# Designing a minibinder against a DUF2283 domain-containing protein

The target is a bacterial DUF2283 domain-containing protein.

Target sequence: MFLSYDSEGDVLEVVFDESLHQAEQSAYQLRDGIIVYVAARSNKPVQLTLVSYRELARIHAIHFDGWQKLTAAARKRLFPIISSPPLSNFFKFDPKTGYGTIIFPTMPEILAIAA

Starting binder: MRKVIIEVRYKDGENPVRVQADIVYIGGERKIELPADPFPWMNGIQIFDSAEDLLRAINENEEFAATLVEETDD

Predicted complex (target, then binder):
């Protein structure tokens, strides 16, 4: 697992599995600045990109307006992936309301995710 | 610009995390910033004078180990 933060751009990148970087991936934009990358065949999360990460983490309820722009098949595929570890450790999303929150994990929490 | 990459793990663990700490300038001085909230014994401190100070702060706890992986020039 690789965690990278660019303070100039306020961009957090989390690479969950570098061994999947050569595999075909699908990118899903849940909103402007929240992108989930999933391995096309295994449905395993590969990467999460958060733009304006610290700013988003301060907002109580973030509208994941990209969710409704996905196809019904994509939503059905993604929901179990984003509602489970490891992605559920970085954000929570309620598909009924279309709103969620960003989680700002601690270093011990990040290590527990990798375990 | 320099990038500082450390590897952090539980001492008895097998699954390390690589972390890119950011390089920031405060009062014209080069500092190292953690990308996430720190360990509890660091009392919310995320800014360090050097990679060595960051590693020392993490390694003070017997449960964890941190090593320098890379420090690169831009």
């Amino acid at each position: 697992m690789f965690l990278s933060y660019d303070s100039e751009g306020d961009v957090l990148e989390v690479v969950f599995d570098e061994s999947l970087h050569q595999a075909e991936q699908s990118a899903y934009q849940l909103r402007d600045g929240i992108i989930v990358y999933v391995a096309a065949r295994s449905n395993k999360p590969v990467q999460l990109t958060l733009v304006s990460y610290r700013e988003l983490a301060r907002i109580h309820a973030i509208h994941f307006d990209g969710w409704q722009k996905l196809t019904a098949a994509a939503r059905k595929r993604l929901f179990p992936i984003i509602s489970s570890p490891p992605l559920s450790n970085f954000f929570k999303f309620d598909p009924k309301t279309g709103y969620g929150t960003i989680i700002f994990p601690t270093m011990p929490e990040i290590l527990a995710i990798a375990a | 610009m320099r990038k500082v990459i450390i590897e952090v793990r539980y001492k008895d663990g097998e699954n390390p995390v690589r972390v890119q700490a950011d390089i920031v300038y405060i009062g014209g001085e080069r500092k190292i910033e953690l990308p996430a909230d720190p360990f509890p014994w660091m009392n919310g401190i995320q800014i360090f004078d050097s990679a060595e100070d960051l590693l020392r702060a993490i390694n003070e706890n017997e449960e964890f180990a941190a090593t320098l992986v890379e420090e690169t020039d831009d």

All structures and binding changes here are computational predictions, not observations.

## The surface around target R54

Round 1 is P16E+E33I. Binder loop residue P16 only grazes target M1, while E33, on strand 4, forms a salt bridge with target R54. The predicted association is on par with the starting design, which remains the baseline. E16 and I33 make only glancing contact, so the salt bridge seems dispensable.

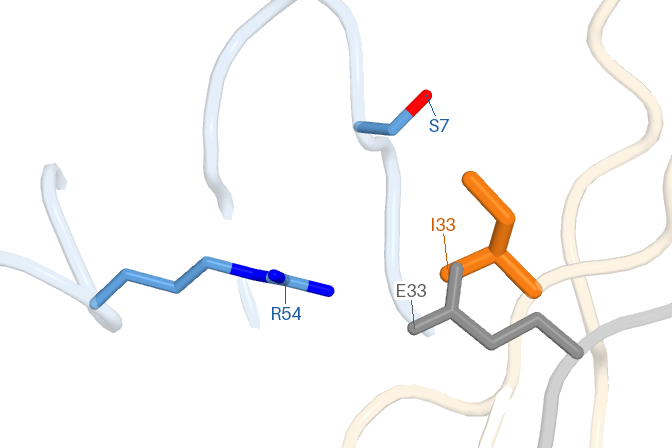
E33I beside target S7 and R54, with the old side chain gray, the new one orange and target residues blue. Here and below, any dashes link polar atoms that lie close in one sampled model; some don't hold up in repeat predictions, and the text doesn't count them.

Round 2 is E33V+D37E+Q46R. Binder E33 pairs with target R54, and Q46 on strand 5 brushes it. Loop residue D37 rests on target F104 and T106 and makes a backbone hydrogen bond with M107. These changes produce a predicted loss in binding. No reliable complex emerges, so contacts cannot explain it.

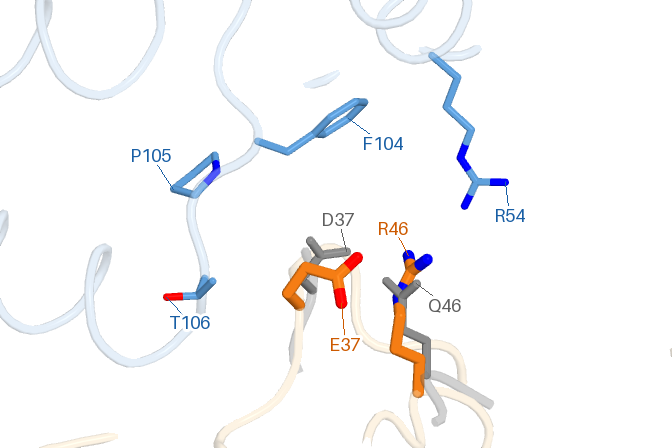
D37E and Q46R with target R54, F104, P105 and T106.

Round 3, E33R+P40E, reverses the charge facing target R54 and replaces a loop proline that skims target P108. Against the baseline, it lowers computed affinity. The binding geometry is uncertain, though repulsion between the arginines or a looser loop could contribute.

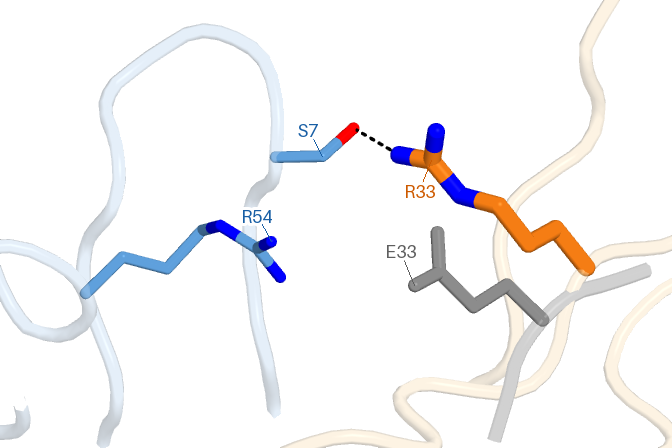
E33R with target S7 and R54.

Round 4 is P35L+P38F+Q46R. Binder P35 on strand 4 sits against target L3 and Y5, loop residue P38 hardly reaches target T106, M107 and P108, and Q46 brushes target R54. Once the changes are made, the modelled interaction is strengthened, and this becomes the baseline.

L35 contacts target Y5, Y53 and R54. F38 nestles among target L3, L12, P105 and I110, with a backbone hydrogen bond to M107. Binder D37 takes over the salt bridge to target R54. Hydrophobic burial probably outweighs putting R46 near that positive charge, although no single change is isolated.

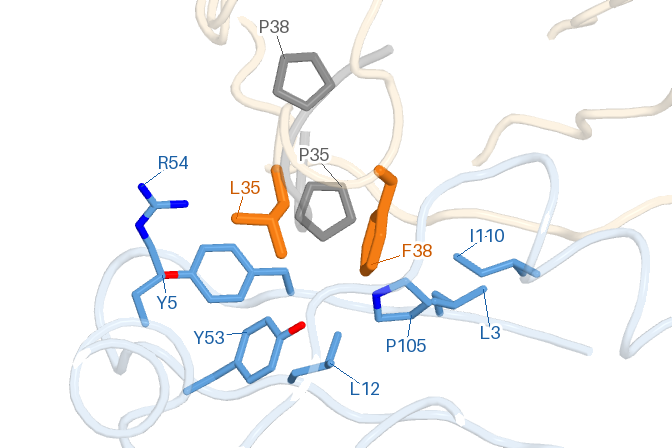
P38F and P35L with target L3, Y5, L12, Y53, R54, P105 and I110.

## The strand pairing and its neighbors

Round 5 is I5L+V17L+R18K+Q20E. Binder I5 on strand 1 touches target F2. On strand 2, V17 meets target I110 and L111, R18 pairs with the backbone of target M1 and L3, and Q20 hydrogen-bonds to target L3 and S4. The set is a large predicted loss for binding. With no dependable model of the complex, the cause stays open.

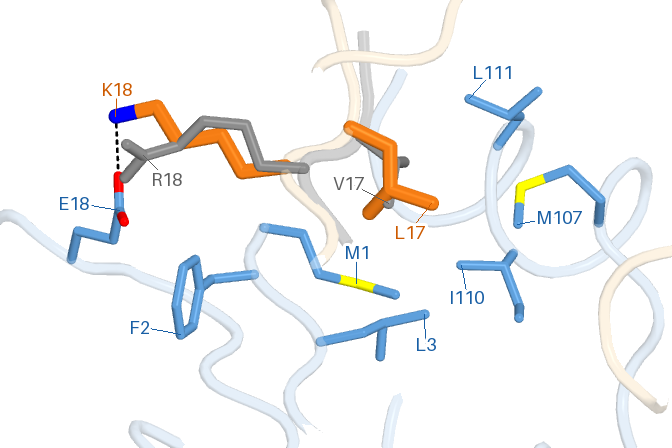
V17L and R18K with target M1, F2, L3, E18, I110 and L111.

Round 6 is R18D+D22N+E33L. Binder R18 lies on target F2. D22 on strand 2 sits near the like-charged target D6, and both D22 and E33 hydrogen-bond to target S7. The combination has essentially no effect on predicted binding and is not kept. D18 retains the backbone pairing, which may explain why charge reversal is tolerated. N22 bonds to the backbone of target Y5 and S7, and L33 leans on target S7.

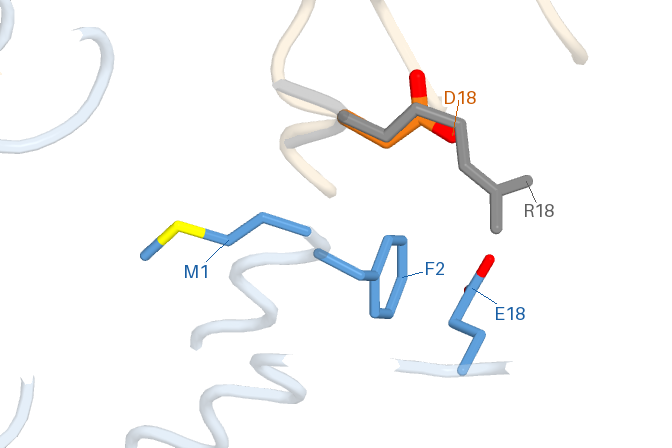
R18D with target M1, F2 and E18.

Round 7 is V17L+E33G+L35V+D37V. Binder V17 touches target I110 and L111, E33 bonds to target S7, L35 covers target Y5, Y53 and R54, and D37 pairs with that arginine. The predicted association is strongly disfavored relative to the baseline, and the binder cannot be placed reliably. V17L also appears in round 5, making it a suspect, but shortening L35 or losing the salt bridge could matter too.

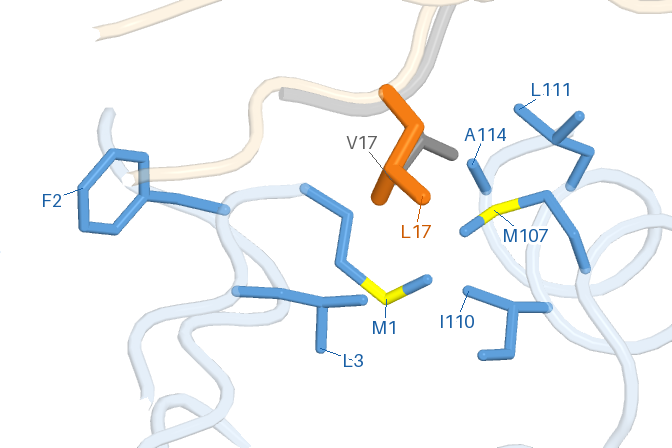
V17L with target M1, L3, M107, I110 and L111.

Round 8 is N15H+R18M+E33D. Binder loop residue N15 touches target A114 and A115, R18 pairs with the target strand, and E33 bonds to target S7. Introduced into the baseline, the set produces no net change in computed binding and is dropped. H15 still reaches target A115, M18 keeps the pairing and D33 keeps the hydrogen bond, so the replacements apparently do much the same jobs.

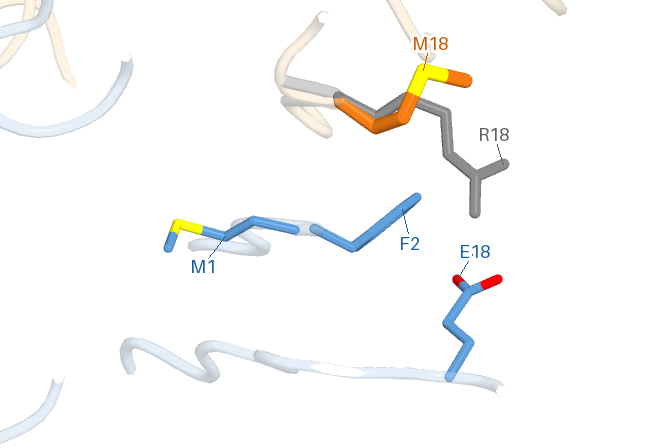
R18M with target M1, F2 and E18.

Round 9 is D22A alone, replacing the aspartate that bonds to target S7 beside target D6. It raises predicted affinity and becomes the baseline. A22 rests on target Y5, binder Q20 gains a hydrogen bond to that residue's backbone, and binder E33 regains its salt bridge. Relief of charge repulsion is a likely reason. Round 6 also removes this charge, without a gain, but its other changes may mask a benefit.

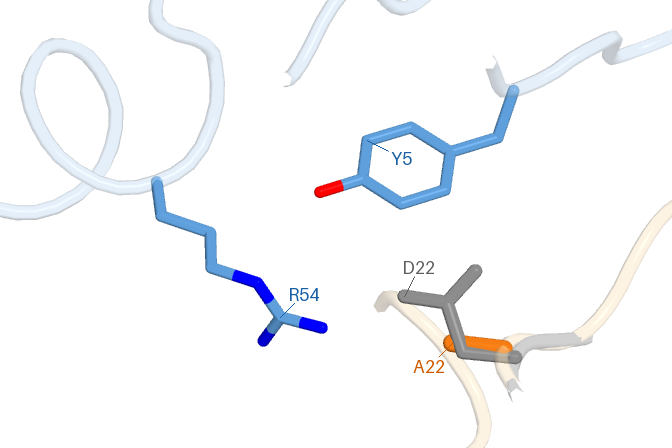
D22A with target Y5 and R54.

Round 10 is M1G+A22N+N43D+D74N. Binder A22 touches target Y5, while the other three are loop residues with no lasting target contact. With these changes, the modelled interaction is strengthened, and all four carry forward. N22 hydrogen-bonds to the backbone of target Y5, and binder Q20 returns to target F2 and S4. A neutral amide plausibly offers bonding without repelling target D6, though the other changes may contribute.

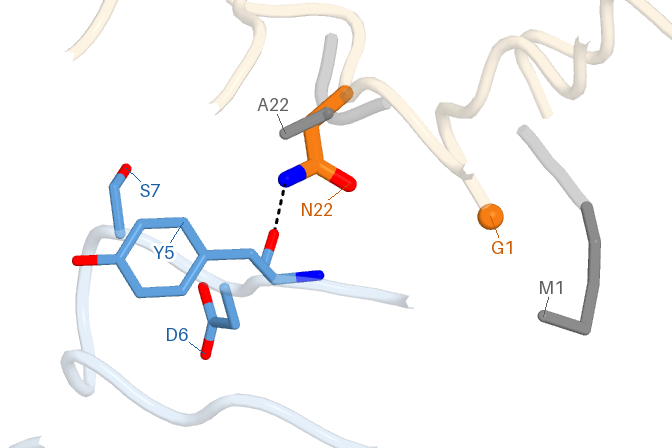
A22N and M1G, with target Y5, D6 and S7 drawn.

## The hydrophobic face and its rim

Round 11 is V19R+I45T. Binder V19 on strand 2 lightly touches target L3 and M107, and I45 on strand 5 lies against target Y5 and R54. The pair is a large loss for predicted binding. R19 reaches target L3 and M107, probably at the cost of putting a charge among nonpolar groups. T45 hydrogen-bonds to target R54 but gives up the tyrosine contact.

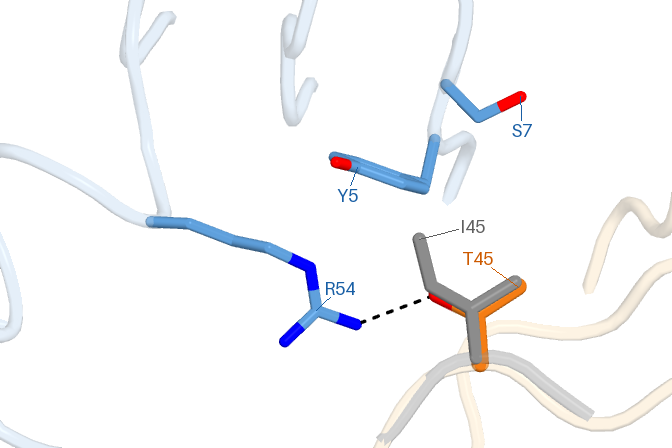
I45T with target Y5, S7 and R54.

Round 12 is I5V+V19Q+Q20F+D37A. Binder I5 and Q20 contact target F2, Q20 also bonds to target S4, V19 skims target L3 and M107, and D37 pairs with target R54. The set weakens modelled binding. V5 falls short of target F2, Q19 adds little contact, F20 keeps the backbone pairing but loses the bond to target S4, and A37 cannot form the salt bridge. Any of these could contribute.

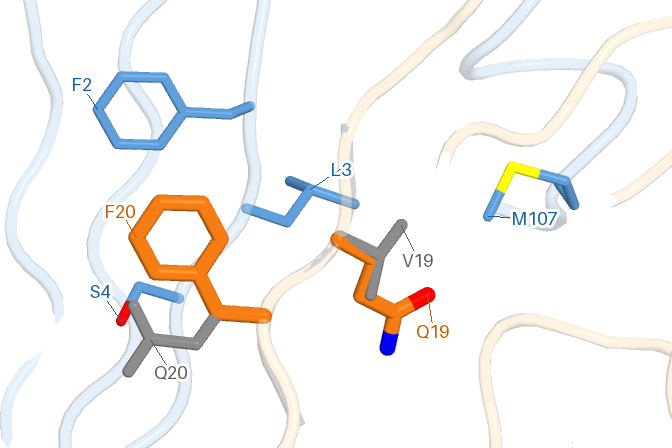
Q20F and V19Q with target F2, L3, S4 and M107.

Round 13 is I5M+R9L+L35Q+G44D. Binder I5 meets target F2, and L35 covers target Y5, Y53 and R54. R9 on strand 1 and loop residue G44 just graze target L111 and R54, respectively. The computed association is strongly disfavored relative to the baseline. M5 and L9 keep similar contacts, while D44 makes no steady one. Q35 bonds to target R54 but loses Y53, as does binder F38, suggesting that a polar side chain loosens this hydrophobic cluster.

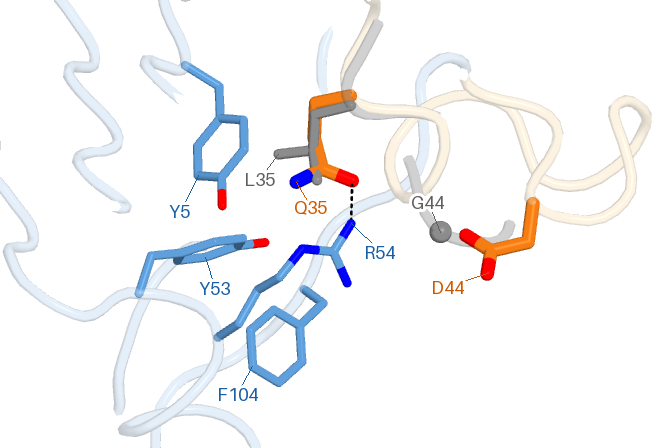
L35Q and G44D with target Y5, Y53, R54 and F104.

Round 14 is I5N+E33R+F38W+I45T. Binder I5 contacts target F2, E33 bonds to target S7, F38 occupies the pocket around target L12, and I45 lies on target Y5 and R54. The changes produce a large predicted loss in binding. W38 stays in the pocket but loses target Y53 and P105, perhaps because it is too bulky. R33 still touches target S7, but N5 and T45 largely let go, so tryptophan cannot take all the blame.

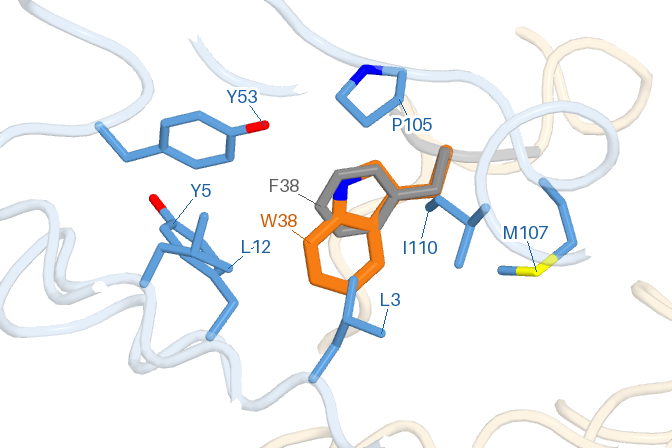
F38W with target L3, Y5, L12, Y53, P105, M107 and I110.

Round 15 is V19F+E33P. Binder V19 scarcely reaches target L3 and M107, and E33 bonds to target S7. The pair raises predicted affinity and becomes the baseline. F19 presses against target L3, M107 and I110, P33 rests on target S7, and binder Q20 extends the backbone pairing to target Y5. Unlike arginine or glutamine, phenylalanine offers reach without polarity, which likely suits this patch, although proline may share the credit.

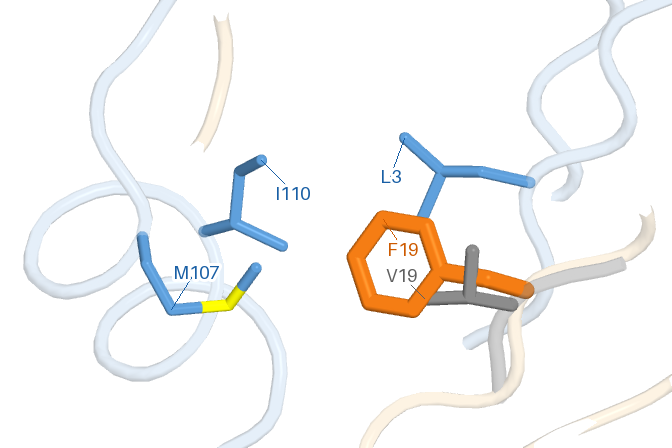
V19F with target L3, M107 and I110.

## The target's C-terminal helix

Round 16 is N15D+P33Y+F64S. Binder N15 touches target A115, P33 touches target S7, and F64 on strand 6 covers target M107, P108 and L111. The set greatly weakens predicted binding. D15 only brushes target L111 and A114, Y33 and S64 have no steady contact, and the backbone pairing with target Y5 disappears. Uncovering the helix's nonpolar face is one probable cost.

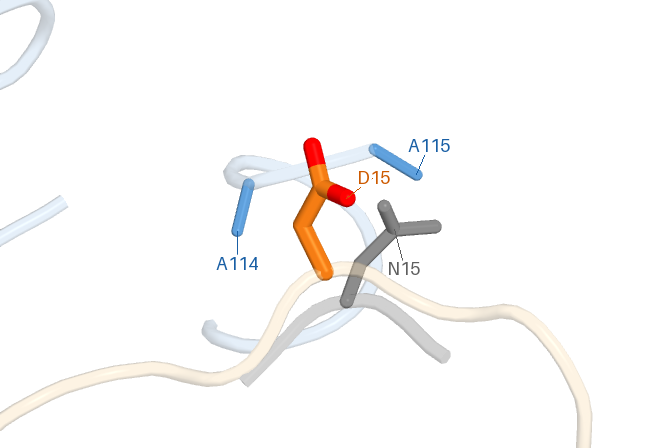
N15D with target A114 and A115.

## The whole interface

The best design comes from round 15 and is predicted to bind far better than the start. It carries M1G+V19F+D22N+E33P+P35L+P38F+N43D+Q46R+D74N.

Final binder: GRKVIIEVRYKDGENPVRFQANIVYIGGERKIPLLADFFPWMDGIRIFDSAEDLLRAINENEEFAATLVEETDN

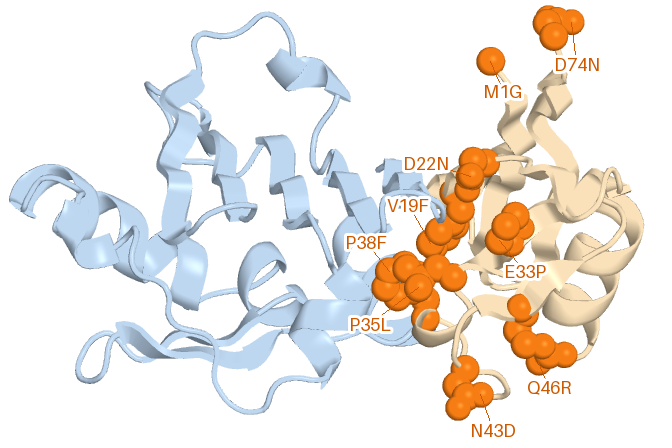
The final complex, with the target pale blue, the binder pale orange and side chains that differ from the start as orange spheres.

The predictions favor a binder strand that pairs with target M1, L3 and Y5 through positions 18 and 20. Position 18 accepts varied side chains, and glutamine at 20 adds a bond to target S4. Position 22 does best uncharged, the only preference supported by a single change.

Beside that strand, they favor hydrophobic coverage: phenylalanines at binder positions 19 and 38 around target L3 and I110, binder L35 and I45 over target Y5, binder I5 on target F2, and binder V17 and F64 against the C-terminal helix. Binder D37 supplies an acidic partner for target R54, so position 33 need not be charged and can take proline.

Though the evidence comes from combined changes, the predictions argue against polar replacements at binder positions 19, 35, 45 and 64, and against assuming that similar residues are interchangeable, as with V17L or F38W.